# Fitting a nanobody to a helix and its neighboring loop

A helix rich in alanine and leucine offers little hydrogen bonding, so a binder must fit it largely by shape while satisfying the polar groups along its borders. That was the problem posed by this site on a DUF1659 domain-containing protein from Mesobacillus maritimus. Every structure and outcome here came from computation, and none from an assay.

Target: MAQQHIKNTRLTLVYETGLNEKGEPIFKGKSYSTIKMSATADQLHQAAVALSGLCVNPLSSIERTDNYDVM

Starting nanobody: QVQLVESGGGLVQAGASLRLSCAASGSGASVPNNAMGWYRQAPGKQRELVAAIVDEVGILNYADSVKGRFTISRDRAKNMVYLQMNSLKPEDTAVYYCNFVLYVGGRLSHSWGQGTQVTVSS

Predicted structure:
């Protein structure tokens, strides 16, 4: 029976860095590929917000990407 | 709350190494899932983030200017964070501050150390 197994987890913090000429937000992401696969959503949220406190730009979103092996 | 004490600064020649230490204490120091980091401020310049660690989830963050030369690490058992600084340049001259960040009850709080001077002569 085929199964999927988590291979790695990436966390991306998306910051609002300014406005364009039309007044629309400009966003930039910073990604971390060393995330422990056992990390919970609560842990990631708390960590991301704490880490965002080290930056001057407001945090817009927190994105988790999981890659799987289908075996 | 959290008290931070830096040590390990000094005067060194370009190309040398230093290891900064930061001891954390107080009631908030044992709250899990916090961030610790090192900032630096040179005379007449704005404070800049050098390195940060959120070890419970595996995050390490470095300024581009120090990648490959500096390493942040943490020892939870000793409530210590370290900054290993290799291949030091005169541009690294600054007061280095340890920072502790908590996110509790929907609020961010920062604690800062008094700073330790690092001077790199050519």
């Amino acid at each position: 029976m085929a199964q999927q197994h988590i291979k790695n987890t990436r966390l991306t913090l998306v910051y609002e860095t300014g406005l364009n000429e039309k007044g629309e937000p400009i966003f930039k992401g910073k990604s971390y590929s060393t995330i422990k696969m056992s990390a919970t959503a609560d842990q990631l949220h708390q960590a991301a917000v704490a880490l965002s406190g080290l930056c001057v730009n407001p945090l817009s979103s927190i994105e988790r990407t999981d890659n799987y092996d289908v075996m | 709350q959290v008290q931070l004490v830096e040590s390990g600064g000094g005067l060194v020649q370009a190309g040398a190494s230093l290891r900064l230490s930061c001891a954390a204490s107080g009631s908030g120091a044992s709250v899990p899932n916090n961030a610790m980091g090192w900032y630096r401020q040179a005379p007449g310049k704005q404070r800049e983030l050098v390195a940060a660690i959120v070890d419970e989830v595996g995050i390490l963050n470095y300024a581009d200017s120090v990648k490959g030369r500096f390493t942040i690490s943490r020892d939870r058992a000793k409530n210590m964070v370290y900054l290993q600084m290799n291949s030091l340049k005169p541009e690294d001259t600054a007061v280095y501050y340890c920072n502790f960040v908590l996110y509790v009850g929907g609020r961010l709080s920062h604690s800062w150390g008094q700073g330790t001077q690092v001077t790199v002569s050519s």

Numbering runs sequentially along each chain, without an antibody scheme. The site comprised the target's Q43–L54 helix, the T34–A39 loop and adjacent strands. A script made substitutions in the incumbent, the best design so far, and each variant was compared with it. Substituted residues are always the binder's.

## Variant 1

N33->D, D55->N and L108->I were combined. N33 in CDR1 had hydrogen-bonded to target Q43 and Q46, the D55 backbone in CDR2 had bonded to K36, and L108 in CDR3 had touched V49. The set was predicted to be damaging. No reliable pose emerged, though aspartate's inability to donate asparagine's hydrogen bonds may have contributed.

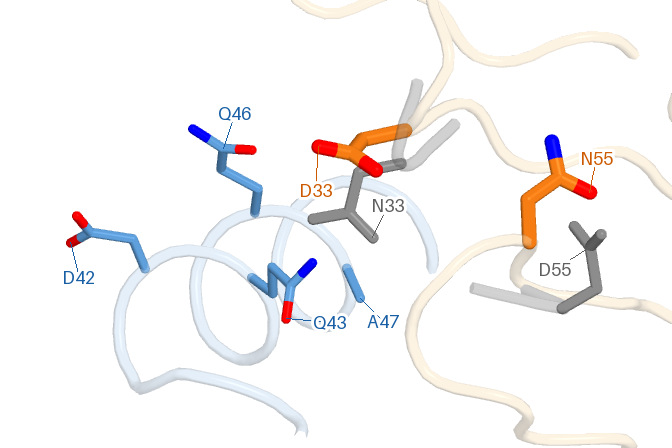
N33->D and D55->N overlaid on the earlier pose near target Q43 and Q46, with old side chains gray, new ones orange and target residues blue. Here and below, any dashes link polar atoms that lie close in one sampled model; a bond that most other predictions lack is treated as absent in the text.

## Variant 2

N33->R and L108->M revisited those helix contacts, while G58->Y replaced a CDR2 glycine whose backbone bonded to target T34. By the model, this variant was less likely to bind. Its placement was uncertain, leaving crowding by arginine or tyrosine only a guess.

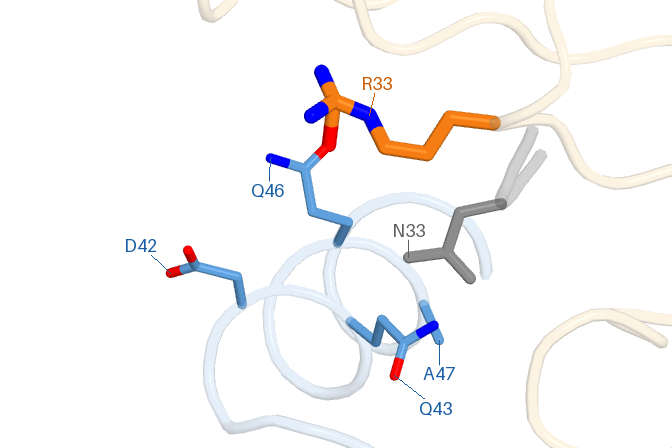
N33->R beside target D42, Q43, Q46 and A47.

## Variant 3

I59->A shortened a CDR2 side chain resting on target Y32, I35 and L51, and V101->F enlarged a CDR3 residue against A50 and L54. Affinity was expected to fall. The model found no convincing complex; a cavity at 59 or excess bulk at 101 could be responsible.

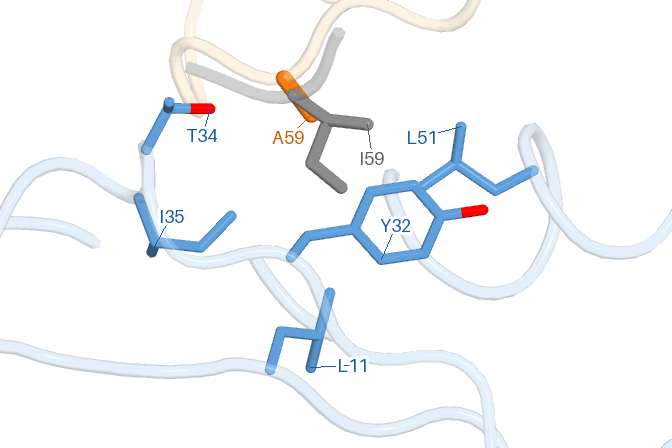
I59->A among target L11, Y32, I35 and L51.

## Variant 4

A52->S altered a CDR2 residue that grazed target L51 and L54, and G58->D the glycine bonded to T34. The prediction was damaging, with no dependable pose. Serine may have suited those leucines poorly, or aspartate the loop.

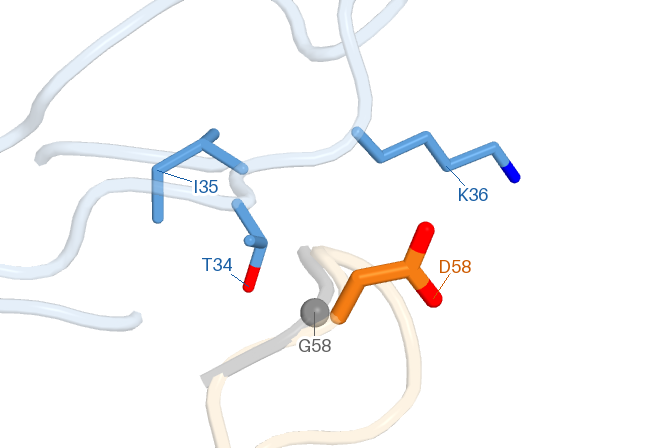
G58->D alongside target T34, I35 and K36.

## Variant 5

N33->I replaced the amide bonded to target Q43 and Q46, while V104->E and G105->N changed CDR3 residues without lasting target contacts. The combination was predicted to be advantageous and became the incumbent.

I33 lay against Q43, Q46 and A47, whereas E104 and N105 remained unengaged. Elsewhere, binder N61 gained a hydrogen bond to target Y32, and binder Y103 reached A50. Nonpolar packing could apparently stand in for the bonds at 33.

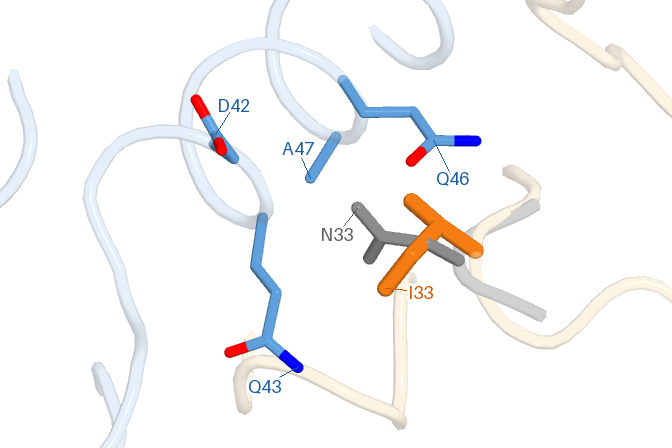
N33->I near target Q43, Q46 and A47.

## Variant 6

I33->N and N105->G reverted the isoleucine on the helix and the unengaged asparagine, leaving E104. This was expected to reduce affinity, and the pose became unreliable. At least one reverted residue evidently mattered in this background.

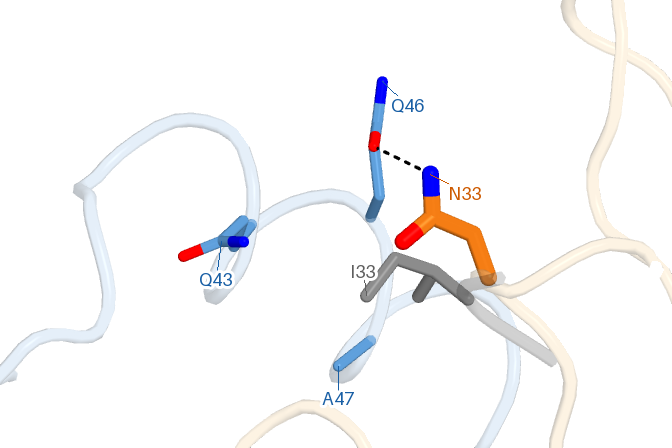
I33->N facing target Q43, Q46 and A47.

## Variant 7

A52->G removed the methyl near target L51 and L54, and G58->E added a carboxylate beside T34. The model judged binding less likely. Without a credible complex, lost packing could not be distinguished from an unsuitable charge.

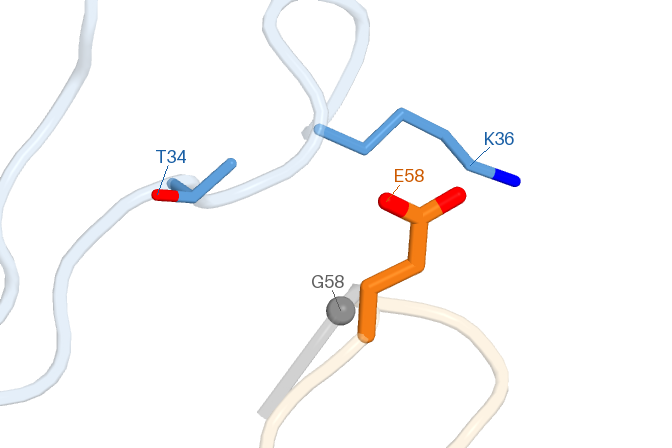
G58->E near target T34 and K36.

## Variant 8

V57->I and I59->M both changed CDR2. V57 had shared a backbone hydrogen bond with target K36 and touched A39, Q43, L44 and A47; I59 had covered Y32, I35 and L51. The pair was predicted to be damaging.

M59 additionally reached L11 and L13, but I57 lost Q43, and binder N61 lost its bond to Y32. Deeper reach may have disturbed the neighbors' fit.

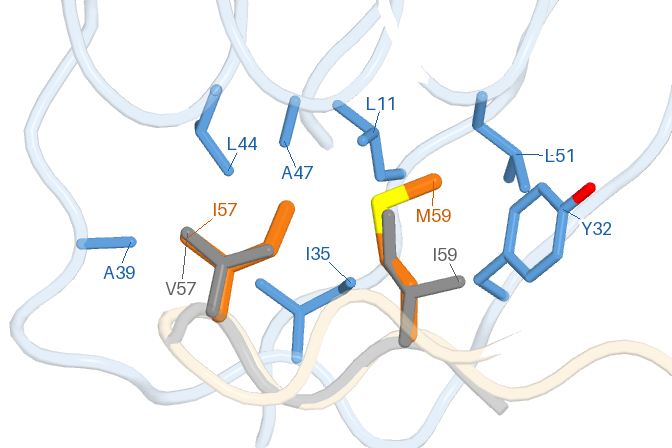
V57->I and I59->M among target L11, Y32, I35, L44 and L51.

## Variant 9

V101->P and Y103->G changed CDR3, where V101 had met target A50 and L54, and Y103 had lain across Q46, V49 and A50. Reduced affinity was expected. No trustworthy pose remained, plausibly because the aromatic cover was gone or proline reshaped the backbone.

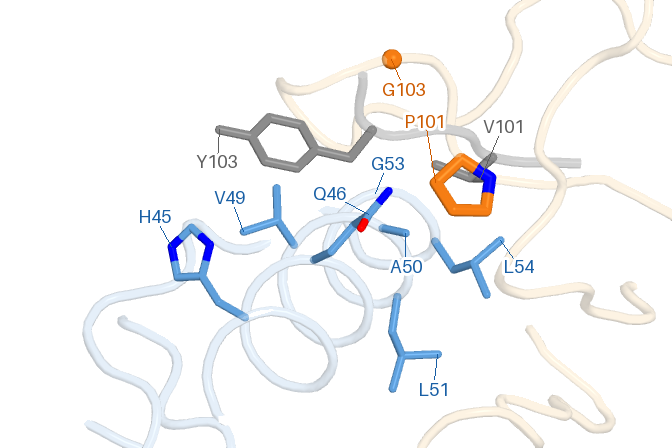
V101->P and Y103->G overlaid on the earlier pose along target Q46, V49, A50 and L54.

## Variant 10

G58->Q replaced the glycine bonded to target T34, and N61->D the CDR2 amide bonded to Y32. More likely to bind by the model, this variant became the incumbent.

Q58 lay against K36 and hydrogen-bonded to its backbone, while D61 retained Y32 and formed a salt bridge with K30. Binder D55 lost its K36 bond, and V57 some packing. Either new polar interaction could explain the gain; glutamine can donate a hydrogen bond, unlike the carboxylates tried at 58.

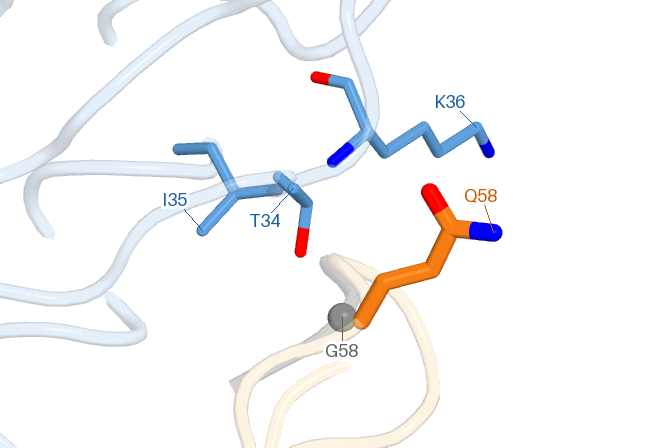
G58->Q beside target T34, I35 and K36.

## Variant 11

E104->V changed an unengaged residue, and L108->W the leucine on target V49. Together they were predicted to be damaging.

W108 bonded to the V49 backbone and touched G53, but binder V101 lost A50 and Y103 lost Q46. V104 stayed unengaged. The indole may have displaced its CDR3 neighbors in this background.

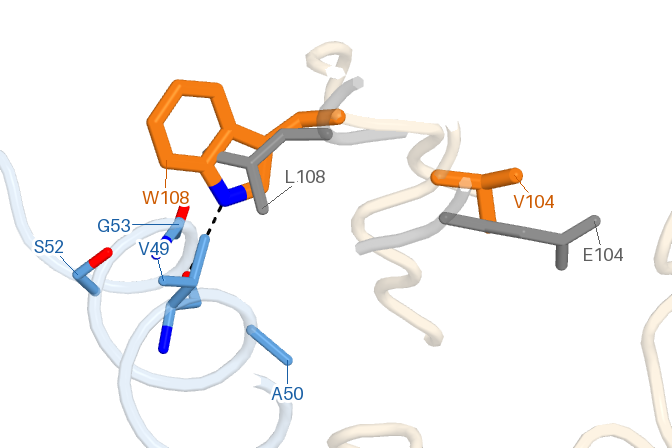
L108->W and E104->V, with target V49, A50, S52 and G53.

## Variant 12

V57->F and I59->S replaced side chains then resting on target L44 and on Y32 and L51, respectively. A large loss of affinity was expected. The model could not settle on a pose, perhaps because phenylalanine crowded one hydrophobic patch while serine underfilled the other.

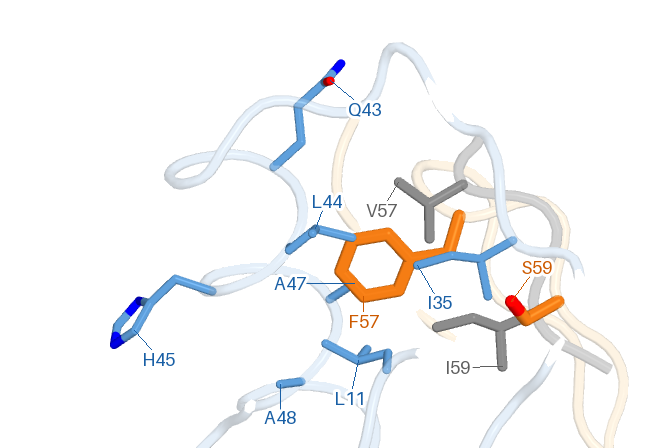
V57->F and I59->S overlaid on the earlier pose near target L11, I35, L44 and A47.

## Variant 13

V57->L lengthened the side chain on target L44, and V101->A trimmed the one on A50, G53 and L54. These substitutions were expected to enhance affinity and were carried forward.

L57 kept the K36 backbone bond and spanned A39, Q43 and L44. A101 still met A50 and L54, although binder Y103 lost some helix contact. Leucine's reach was a plausible contributor, but was not tested alone.

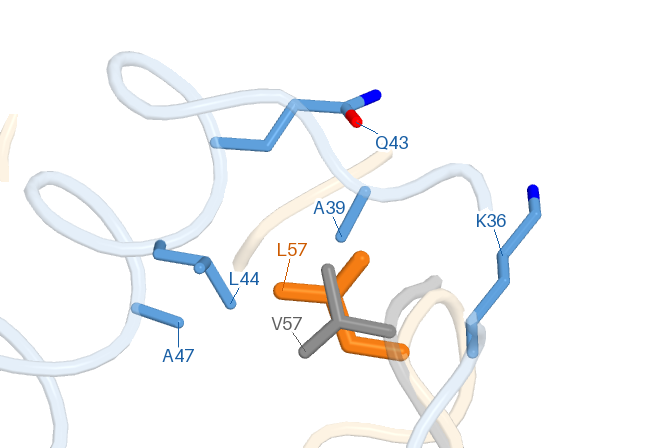
V57->L among target K36, A39, Q43, L44 and A47.

## Variant 14

I33->N, L57->V and L108->W replaced residues covering target Q43/Q46/A47, A39/Q43/L44 and V49/G53, respectively. The variant was far less likely to bind, by the model. With no reliable pose, the cause remained open, though weakening both contacts around Q43 may have been costly.

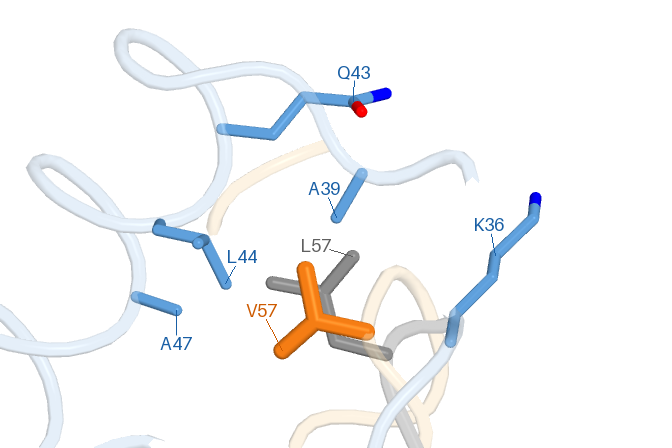
L57->V near target A39, Q43 and L44.

## Variant 15

I33->V shortened the residue on target Q43, Q46 and A47. In CDR3, L108->Y replaced the leucine on V49 and G53, and H110->S the histidine bonded to the G53 backbone. The prediction was advantageous, making this the incumbent.

V33 kept the same partners, Y108 covered A50 and G53, and S110 only brushed L54. Binder W112 gained contact with L54, while A35 and A101 lost theirs and Y39 lost its hydrogen bond there. Shrinking 110 may have made room for a ring against the helix's small residues.

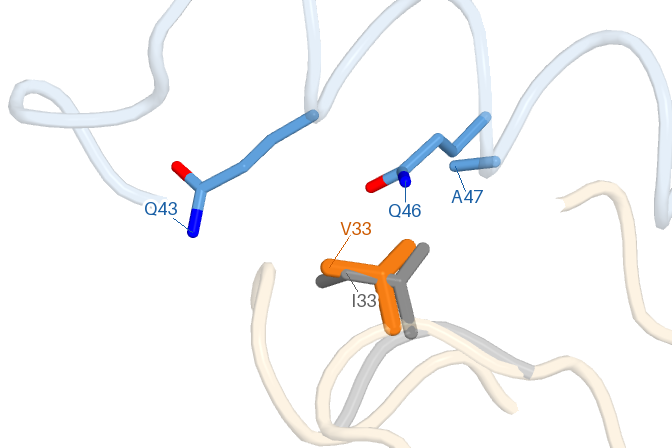
I33->V against target Q43, Q46 and A47.

## Variant 16

V33->N and Y108->W replaced residues on target Q43/Q46/A47 and A50/G53, alongside E104->V at the unengaged position. The set was predicted to be tolerated, with no clear gain, so the incumbent stayed.

N33 bonded to Q46, which V104 grazed, and W108 spread over V49, A50, G53 and L54. Binder A35 and A101 lost A50, and E56 lost a salt bridge to K36. Gains and losses apparently balanced, suggesting that the cost of N33 and W108 depended on their surroundings.

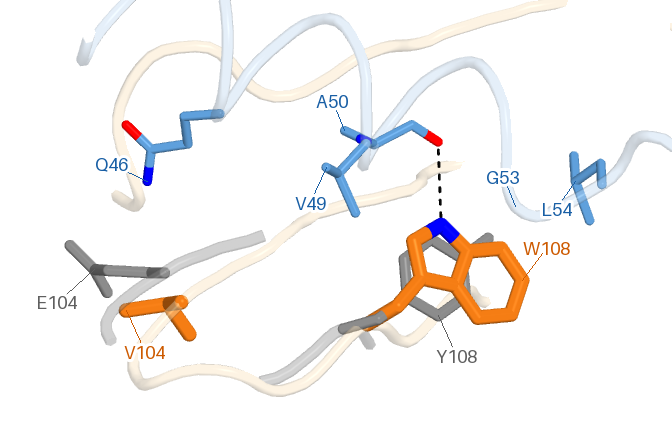
Y108->W and E104->V, with target Q46, V49, A50, G53 and L54.

## The final design

Variant 15 was the best overall, predicted to be far more likely to bind than the start, although its modelled interface was only moderately confident.

Final nanobody: QVQLVESGGGLVQAGASLRLSCAASGSGASVPVNAMGWYRQAPGKQRELVAAIVDELQILDYADSVKGRFTISRDRAKNMVYLQMNSLKPEDTAVYYCNFALYENGRYSSSWGQGTQVTVSS

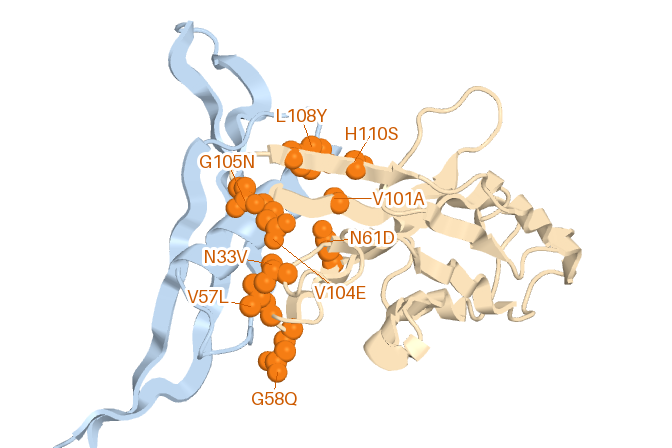
The final complex, with the target pale blue, the binder pale orange and side chains differing from the start as orange spheres.

## What this target wants

The predictions favored medium aliphatic side chains in CDR2: leucine at binder 57, against target A39, Q43 and L44, and isoleucine at 59, against Y32, I35 and L51. Around these, they favored polar partners for the target's lysines, with binder E56 and Q58 at K36, and D61 at K30 and Y32.

Along the helix, the preferred binder carried valine or isoleucine at 33, alanine at 101, and tyrosines at 103 and 108 beside a small 110. Framework Y39 and W112 covered target L54.

The predictions disfavored variants with a charge at 33, an acid or aromatic at 58, phenylalanine at 57 or 101, proline at 101, or a truncated 59 or 103. Because substitutions always came in groups, these preferences remain inferences. Added contacts at one position did not suffice when neighboring residues lost theirs.